An antibody Fv against a WXG100 protein from Butyrivibrio crossotus

The binder covers a surface formed by two helical stretches of the target, a WXG100 family type VII secretion target from Butyrivibrio crossotus. Every structure and binding verdict here is a prediction drawn from a modelled interface, not a measurement.

Target sequence: MNTTKDISNTVKDLTKTENSITELKRKIKDYQSNINSLWVSNEMKYLNEELDSICRELTDVGMKIADIGDDVLKVVSISK

Starting Fv: VH: QVQLQQSGPELEKPGASVKISCKASGYYFTYTSINWVKQSHGKSLEWIGLINPQNGDTSYNQKFRGKATLTVDKSSSTAYMDLLSLTSEDSAVYFCARSPFGLYFLDYWGSGTPVTVSS VL: DIELTQSPAIMSASPGEKVTMTCSASSSVYELHWYQQKSGTSPKRWIYDASRLDSGVPGRFSGSGSGNSYSLTISSVEAEDDATYYCQQFEDGIITFGSGTKVEIK

Here is the predicted structure of the unmutated complex.
Amino acid sequence: MNTTKDISNTVKDLTKTENSITELKRKIKDYQSNINSLWVSNEMKYLNEELDSICRELTDVGMKIADIGDDVLKVVSISK
Amino acid sequence: QVQLQQSGPELEKPGASVKISCKASGYYFTYTSINWVKQSHGKSLEWIGLINPQNGDTSYNQKFRGKATLTVDKSSSTAYMDLLSLTSEDSAVYFCARSPFGLYFLDYWGSGTPVTVSS
Amino acid sequence: DIELTQSPAIMSASPGEKVTMTCSASSSVYELHWYQQKSGTSPKRWIYDASRLDSGVPGRFSGSGSGNSYSLTISSVEAEDDATYYCQQFEDGIITFGSGTKVEIK
Repeated sequence: MNTTKDISNTVKDLTKTENSITELKRKIKDYQSNINSLWVSNEMKYLNEELDSICRELTDVGMKIADIGDDVLKVVSISK
Repeated sequence: QVQLQQSGPELEKPGASVKISCKASGYYFTYTSINWVKQSHGKSLEWIGLINPQNGDTSYNQKFRGKATLTVDKSSSTAYMDLLSLTSEDSAVYFCARSPFGLYFLDYWGSGTPVTVSS
Repeated sequence: DIELTQSPAIMSASPGEKVTMTCSASSSVYELHWYQQKSGTSPKRWIYDASRLDSGVPGRFSGSGSGNSYSLTISSVEAEDDATYYCQQFEDGIITFGSGTKVEIK
């Protein structure tokens, strides 16, 4: 009963983190869209590559968080 | 051991309706969105839409508006897709697949439900 | 709506060969993913966000690309790689799949 509530709270926290990662990626992509519509240069190529790399790393973290969420439920199921 | 268990094959006549189920287990049902995908004769994949089990919000491919309706039953951890006014063009295998919120990678797939529409 | 065109539609390869397939988008996409589907089965998650191999995917697979041009490469194909590979993108709440590349081994 407290364990069930703890699992629910953990899943909520992981979901909040996923949503935060998604929001950050969206803001980065919106930033890219805005600057690319106003400014096209070789210097912008390097900036875009860095921002793309950051977004890919955020996606990787998001996938790992999703895997952790699944593992939390698996571990609790086995323990009971 | 995330699992999406789909209902069995359907054989229907043109004009009928069918309801396909997708029962989720091995994870917290409201943790991810459920997506539906059509595959005609082992060819291309077509995304039909998704449903957020937390609040029932849906997003549809415009091609399938009026054809497909997505619902969930939280108490049974089951997602449903209704296909209306079936034609031979609806003959396909239909998959459910989940995606983590904010990540549009379909990480676990059901085994598929064949639907055959014959006249 | 973004269209994903995969090339070639079908290819044959012998074990040990290097194969490369492409996925071209009609305009730039933010995220591109790859799935493997063996005959008679459901698709499996394979490569996410262009280049990240999913857990359990053999190291002979790699993905690359950005914007509207992406590729999947198998450095040395094996018999178990006989499958159809699909790319997938997400834009503005819409998911689109590519047409698929069927790889036939031997």

Numbering runs sequentially along each chain. Binder residues are marked VH or VL, and unmarked residues belong to the target. At the outset, CDR-H1 lies against Val11, Gly69 and Leu73, while CDR-H3 reaches across Thr15, Glu18, Gly62, Met63 and Ala66 and forms a salt bridge with Asp70. VL meets Lys25, Lys29 and the stretch from Arg56 to Met63. Each mutant is built on, and compared with, the best design so far, called the incumbent.

1. Q: Should VH Y28V/G102F be considered a predicted downgrade from the incumbent? A: Yes, a downgrade. In the starting design, VH Tyr28 of CDR-H1 rests on Val11 and Leu73, and VH Gly102 of CDR-H3 only grazes Thr22. The mutant yields no reliable pose, so its contacts cannot be read. Valine may be too short to replace the ring, but either swap could be responsible.

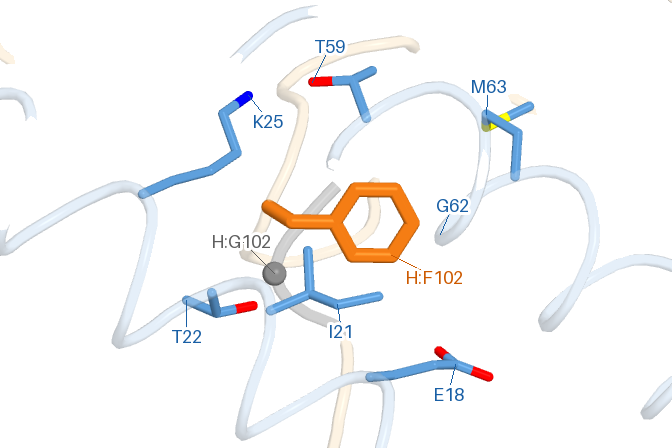
VH G102F is shown near Glu18, Thr22 and Met63, with the old residue gray, the new side chain orange and target residues blue. Each close-up shows one of several predicted models, with close polar atoms joined by dashes; the text goes by what most predictions agree on, which may be fewer bonds.

2. Q: Is VH G102F/L103I predicted to hold the target more tightly? A: Seemingly yes, and it becomes the incumbent. VH Phe102 lies against Glu18, Thr59, Gly62 and Met63, largely taking over the patch VH Leu103 covered, while VH Ile103 just brushes Thr59 and Met63. VH Tyr31 gains a hydrogen bond to Glu18, and VL Glu31 loses its salt bridge with Lys25. A flat ring plausibly suits the space over Gly62, which has no side chain, though the swaps share the credit.

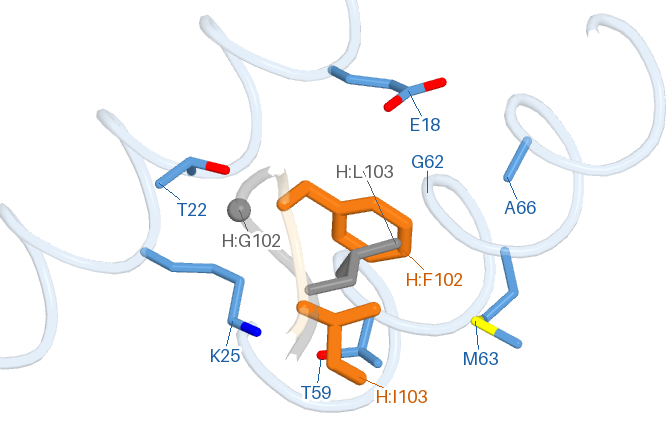
VH G102F/L103I is shown with Glu18, Thr59, Gly62 and Met63.

3. Q: Is predicted binding preserved with VH Y28R and VL Y48Q? A: No, it is greatly reduced. The swaps remove the VH Tyr28 ring from Val11 and Leu73, and the framework ring of VL Tyr48, which covers Thr59 and Met63 and hydrogen-bonds to Asp60. No dependable pose emerges. Flexible polar side chains are probably poor substitutes on these largely nonpolar patches.

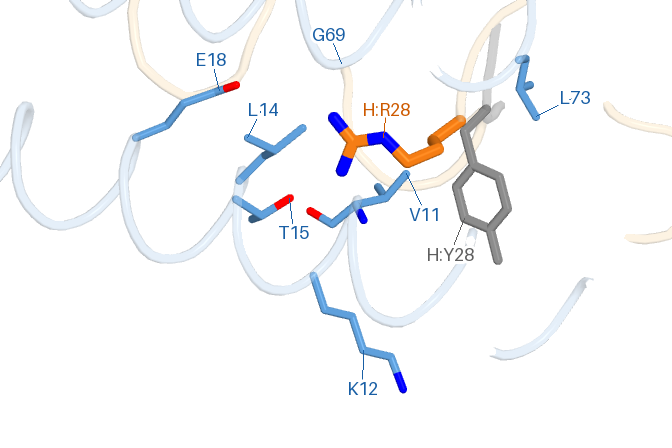
VH Y28R, laid onto the earlier design's pose, is shown near Val11 and Leu73.

4. Q: Does VH F102L with VL Y48H weaken or strengthen predicted binding? A: It weakens it sharply. Both residues touching Thr59 and Met63 through a large ring are replaced with smaller ones, and the model cannot place the mutant with confidence. Leucine lacks the broad face of VH Phe102, and histidine may fall short of Asp60.

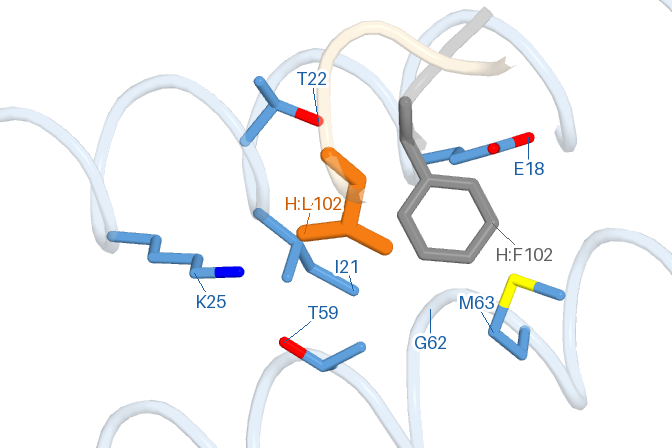
VH F102L is shown with Glu18, Thr59, Gly62 and Met63.

5. Q: If VH Y28K/F102L were made, would you expect a stronger or weaker binder? A: A much weaker one is predicted. Lysine puts a charge where VH Tyr28 met Val11 and Leu73, leucine replaces the ring over Gly62 and Met63, and the pose is again uncertain. Both mutants carrying VH F102L fare badly, which suggests the ring matters, although each also loses a tyrosine.

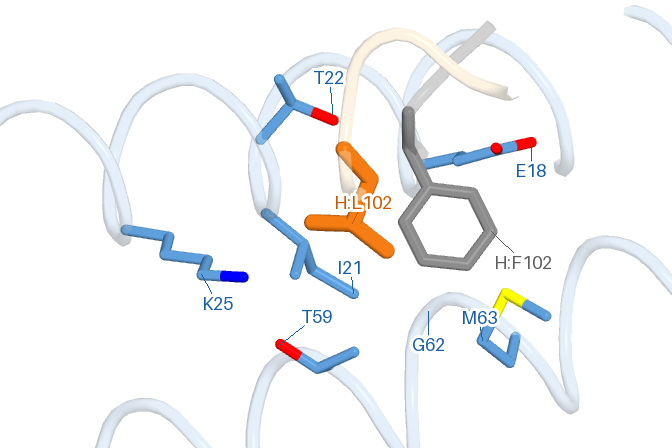
VH F102L is shown among Glu18, Ile21, Thr22, Gly62 and Met63.

6. Q: What is the predicted binding consequence of VH G26Y with VL R52V? A: Decline. VL Arg52, in CDR-L2, lies along Arg56 and forms a salt bridge with Asp60, whereas valine scarcely reaches Asp60. In CDR-H1, VH Tyr26 trades glycine's faint contact with Asp70 for faint ones with Leu73 and Ser77. The pose shifts, adding a backbone hydrogen bond from VH Phe102 to Lys25 but breaking those from VH Tyr31 to Glu18 and VL Asp49 to Thr59. The shortened VL side chain is a plausible cause.

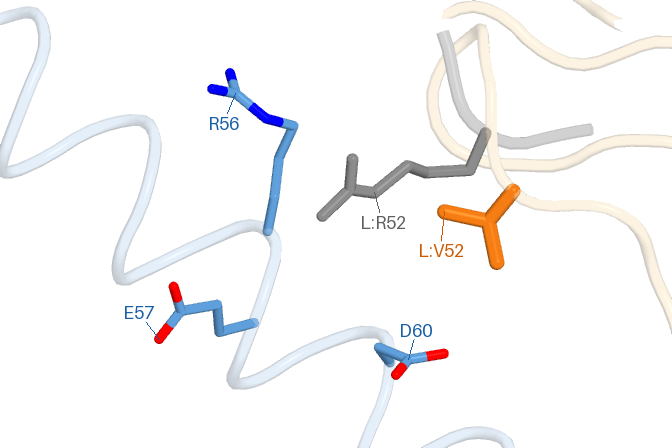
VL R52V is shown with Arg56, Glu57 and Asp60.

7. Q: Should VH Y27L be considered a predicted downgrade? A: No, essentially a lateral move, so the incumbent stays. VH Tyr27 only skims Asp70 and Leu73, while leucine settles against Val11. VH Phe102 adds contact with Ile21, but the hydrogen bonds from VH Tyr31 to Glu18 and VL Asp49 to Thr59 disappear. Gains and losses appear to cancel.

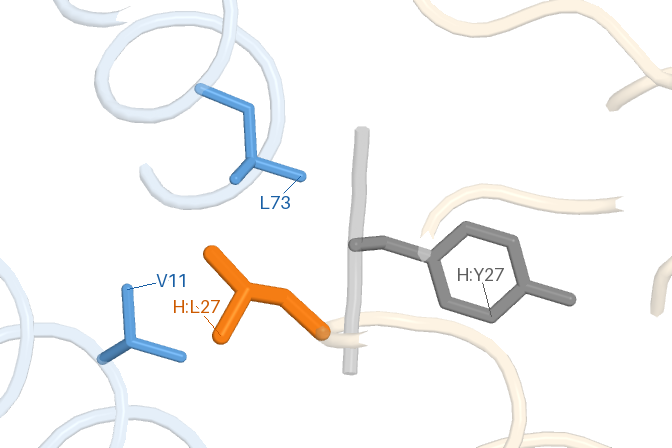
VH Y27L is shown near Val11 and Leu73, with the old binder laid onto the new pose.

8. Q: Is VL R52E predicted to hold the target more tightly? A: Seemingly not; its modelled grip loosens, and no trustworthy pose is found. This lone swap replaces the salt-bridge partner of Asp60 with a negative charge. Repulsion from Asp60 and nearby Glu57 likely outweighs any attraction to Arg56.

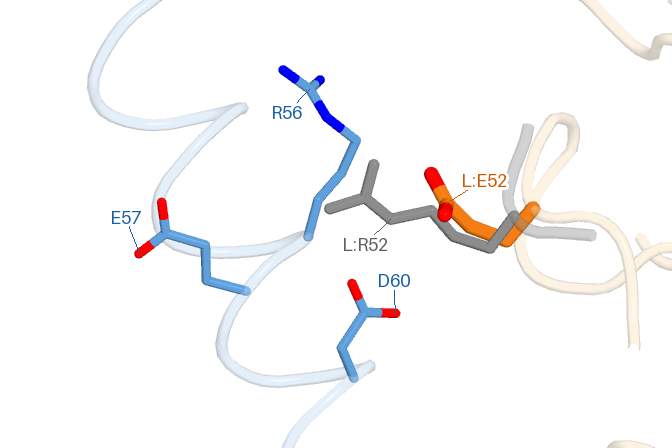
VL R52E is shown with Arg56, Glu57 and Asp60.

9. Q: Is predicted binding preserved with VH R98K and VL Y48L? A: No, it falls steeply, and the pose is unresolved. VH Arg98, in CDR-H3, pairs with Asp70, and lysine keeps the charge with less reach. Leucine cannot supply the hydrogen bond from VL Tyr48 to Asp60. Glutamine, histidine and leucine at VL 48 all accompany large losses, implicating the tyrosine without isolating it.

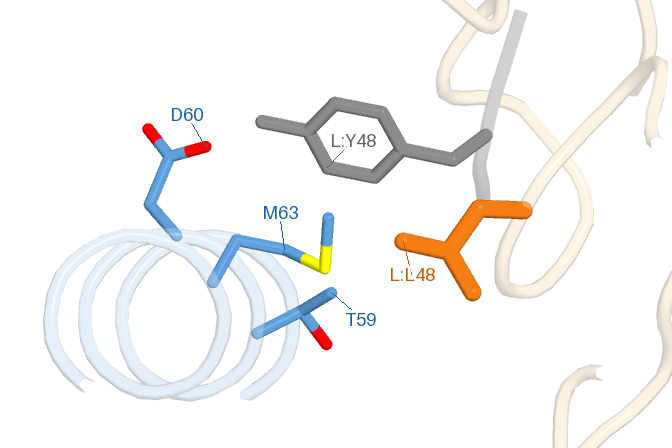
VL Y48L is shown with Thr59, Asp60 and Met63.

10. Q: Does VH Y108F with VL S51F weaken or strengthen predicted binding? A: Neither; it is steady, and the swaps are not kept. Either ring at VH 108 makes only glancing contact with Asp70. In CDR-L2, VL Phe51 leans on Arg56, which serine hardly reached. VH Phe102 gains Ile21, Thr22 and Lys25 but leaves Thr59, and VH Tyr31 lets go of Glu18. The extra contact at the edge brings no evident net benefit.

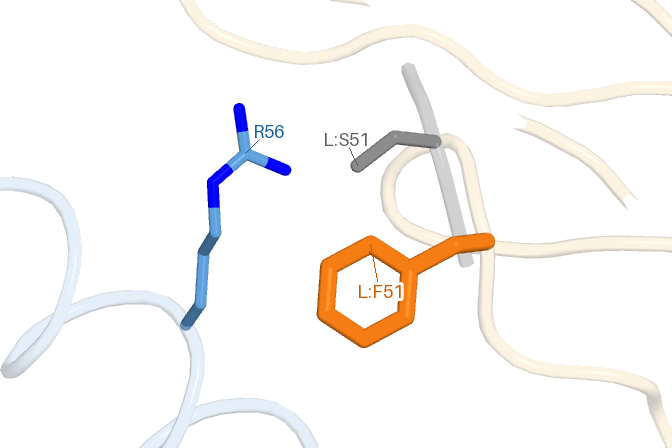
VL S51F is shown beside Arg56.

11. Q: If VH Y31K were made, would you expect a stronger or weaker binder? A: A much stronger one is predicted, and it becomes the incumbent. VH Tyr31, in CDR-H1, touches Val11, Leu14, Glu18, Ala66 and Gly69, and hydrogen-bonds to Glu18 and the Ile65 backbone. Lysine exchanges all this for a salt bridge with Glu18. Elsewhere, VH Phe102 gains Ile21 and Thr22 and VH Gln1 meets Lys74, while VL Asp49 leaves Thr59 and VL Arg52 leaves Arg56. The swap is isolated, so the gain is its own, probably because a charged partner suits Glu18 better than a bulky ring does.

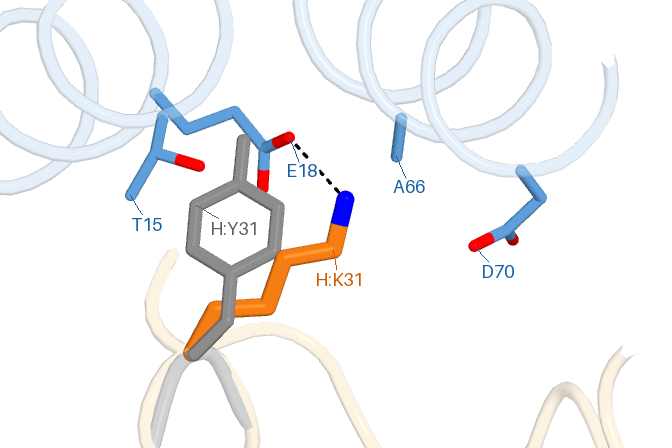
VH Y31K is shown near Glu18, Ala66 and Asp70, with the old binder laid onto the new pose.

12. Q: What is the predicted binding consequence of VH K31Y with VL R52Y? A: Decline, and a large one. VH Tyr31 touches Thr15, Glu18 and Gly69, but offers Glu18 a hydrogen bond in place of the salt bridge. VL Tyr52 gives up arginine's salt bridges with Glu57 and Asp60, instead lying against Arg56 and Asp60 and hydrogen-bonding to the Arg56 backbone. Undoing the previous gain could explain the drop, so this says little about tyrosine at VL 52.

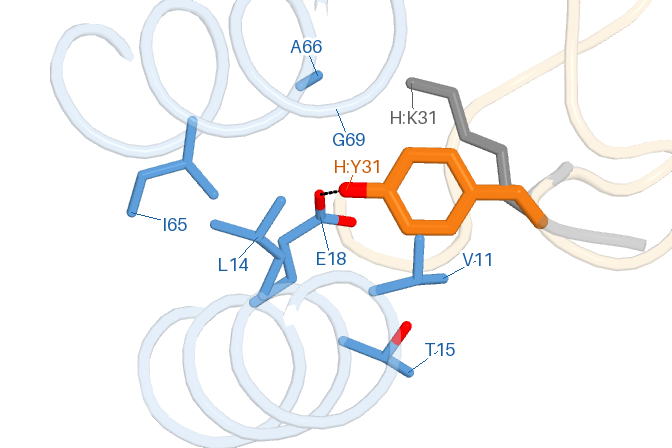
VH K31Y is shown near Thr15, Glu18 and Gly69, with the old binder laid onto the new pose.

13. Q: Should VH I103V with VL R52W be considered a predicted downgrade? A: No, an upgrade, and the new incumbent. VH Val103 keeps isoleucine's contact with Thr59. VL Trp52 forfeits the salt bridges but spreads over Glu57 and Asp60 and hydrogen-bonds to the Arg56 backbone. VH Phe102 trades Thr59 for Ala66, VL Tyr48 and VL Asp49 gain packing, and VH Asp107 no longer sits close to the like-charged Asp70. A broad ring can apparently stand in for the charge, though neither swap is tested alone.

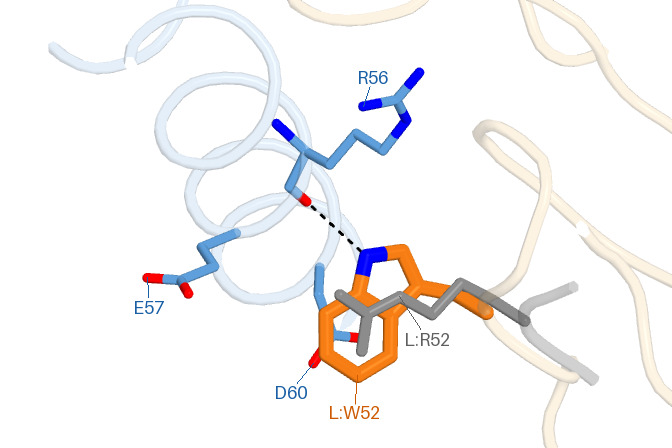
VL R52W is shown with Arg56, Glu57 and Asp60.

14. Q: Is VH S99M predicted to hold the target more tightly? A: Seemingly not; its modelled grip loosens. Neither serine nor methionine at this CDR-H3 position makes lasting contact with the target. Salt bridges even appear from VH Lys31 to Asp70 and VL Glu31 to Lys25, so the contacts do not explain the loss. The larger side chain might disturb the loop.

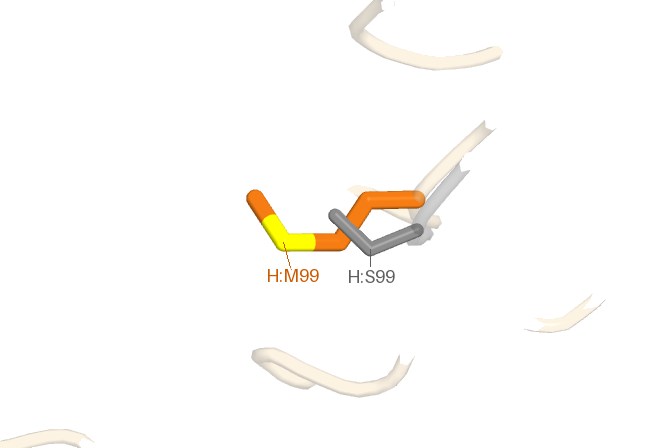
VH S99M is shown with no target residue close enough to draw.

15. Q: Is predicted binding preserved with VH Y28V/P100L? A: No, it is reduced. VH Val28 only brushes Val11, where tyrosine sat firmly. VH Leu100 reaches Ala66, whereas proline merely grazed Met63, but VH Phe102 loses its own contact with Ala66. Thinner packing at Val11 fits the first mutant's result, and losing proline may also loosen CDR-H3.

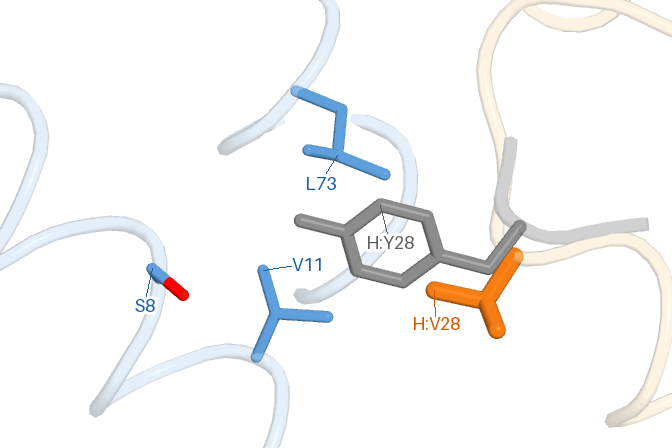
VH Y28V is shown with Ser8, Val11 and Leu73.

16. Q: Does VH T32N/Y104G weaken or strengthen predicted binding? A: It weakens it severely, leaving no credible pose. Neither VH Thr32 in CDR-H1 nor VH Tyr104 in CDR-H3 consistently touches the target, so direct contacts offer no explanation. They may support the loops, and replacing a ring with glycine could leave CDR-H3 too flexible.

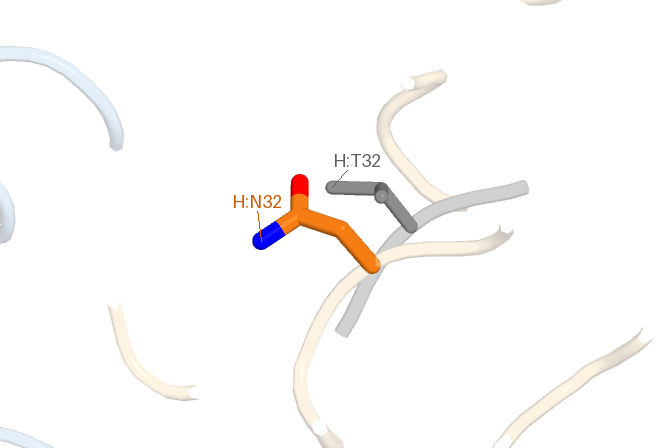
VH T32N is shown with no target residue within drawing range.

The best design overall is mutant 13, which carries VH Y31K/G102F/L103V and VL R52W. It is predicted to bind far better than the starting Fv, with a confidently modelled interface.

Final Fv: VH: QVQLQQSGPELEKPGASVKISCKASGYYFTKTSINWVKQSHGKSLEWIGLINPQNGDTSYNQKFRGKATLTVDKSSSTAYMDLLSLTSEDSAVYFCARSPFFVYFLDYWGSGTPVTVSS VL: DIELTQSPAIMSASPGEKVTMTCSASSSVYELHWYQQKSGTSPKRWIYDASWLDSGVPGRFSGSGSGNSYSLTISSVEAEDDATYYCQQFEDGIITFGSGTKVEIK

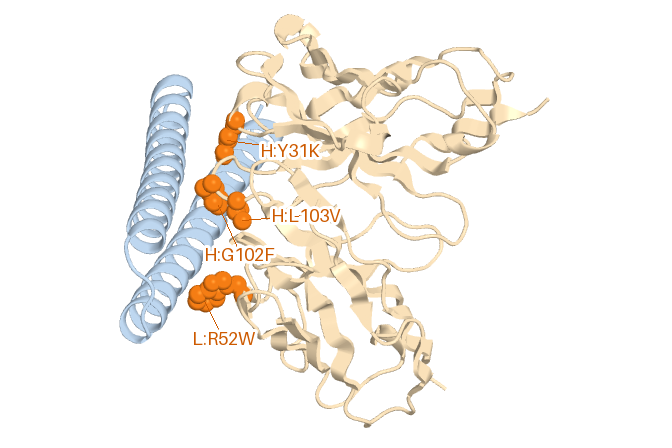
The whole final complex is shown with the target pale blue, the binder pale orange and the side chains that differ from the start as orange spheres.

The predictions favor a central aromatic ring flanked by positive charges. VH Phe102 spans both helical stretches, touching Glu18, Ile21, Thr22, Gly62, Met63 and Ala66, with VH Val103 on Thr59 and VH Phe105 on Met63. VH Lys31 pairs with Glu18 and is the clearest single improvement, while VH Arg98 pairs with Asp70 and VL Arg45 with Asp67. The models also favor keeping tyrosine at VH 28 for Val11 and at VL 48 for Thr59, Asp60 and Met63, although that evidence comes from paired swaps. At VL 52 they favor a large side chain that reaches Asp60, with tryptophan in the best design and arginine serving before it.

The predictions argue against an acid at VL 52 and, less directly, against shrinking that residue or replacing the rings at VH 28, VH 102 and VL 48. They also caution against disturbing loop residues such as VH Ser99, VH Thr32 and VH Tyr104, which may matter without touching the target.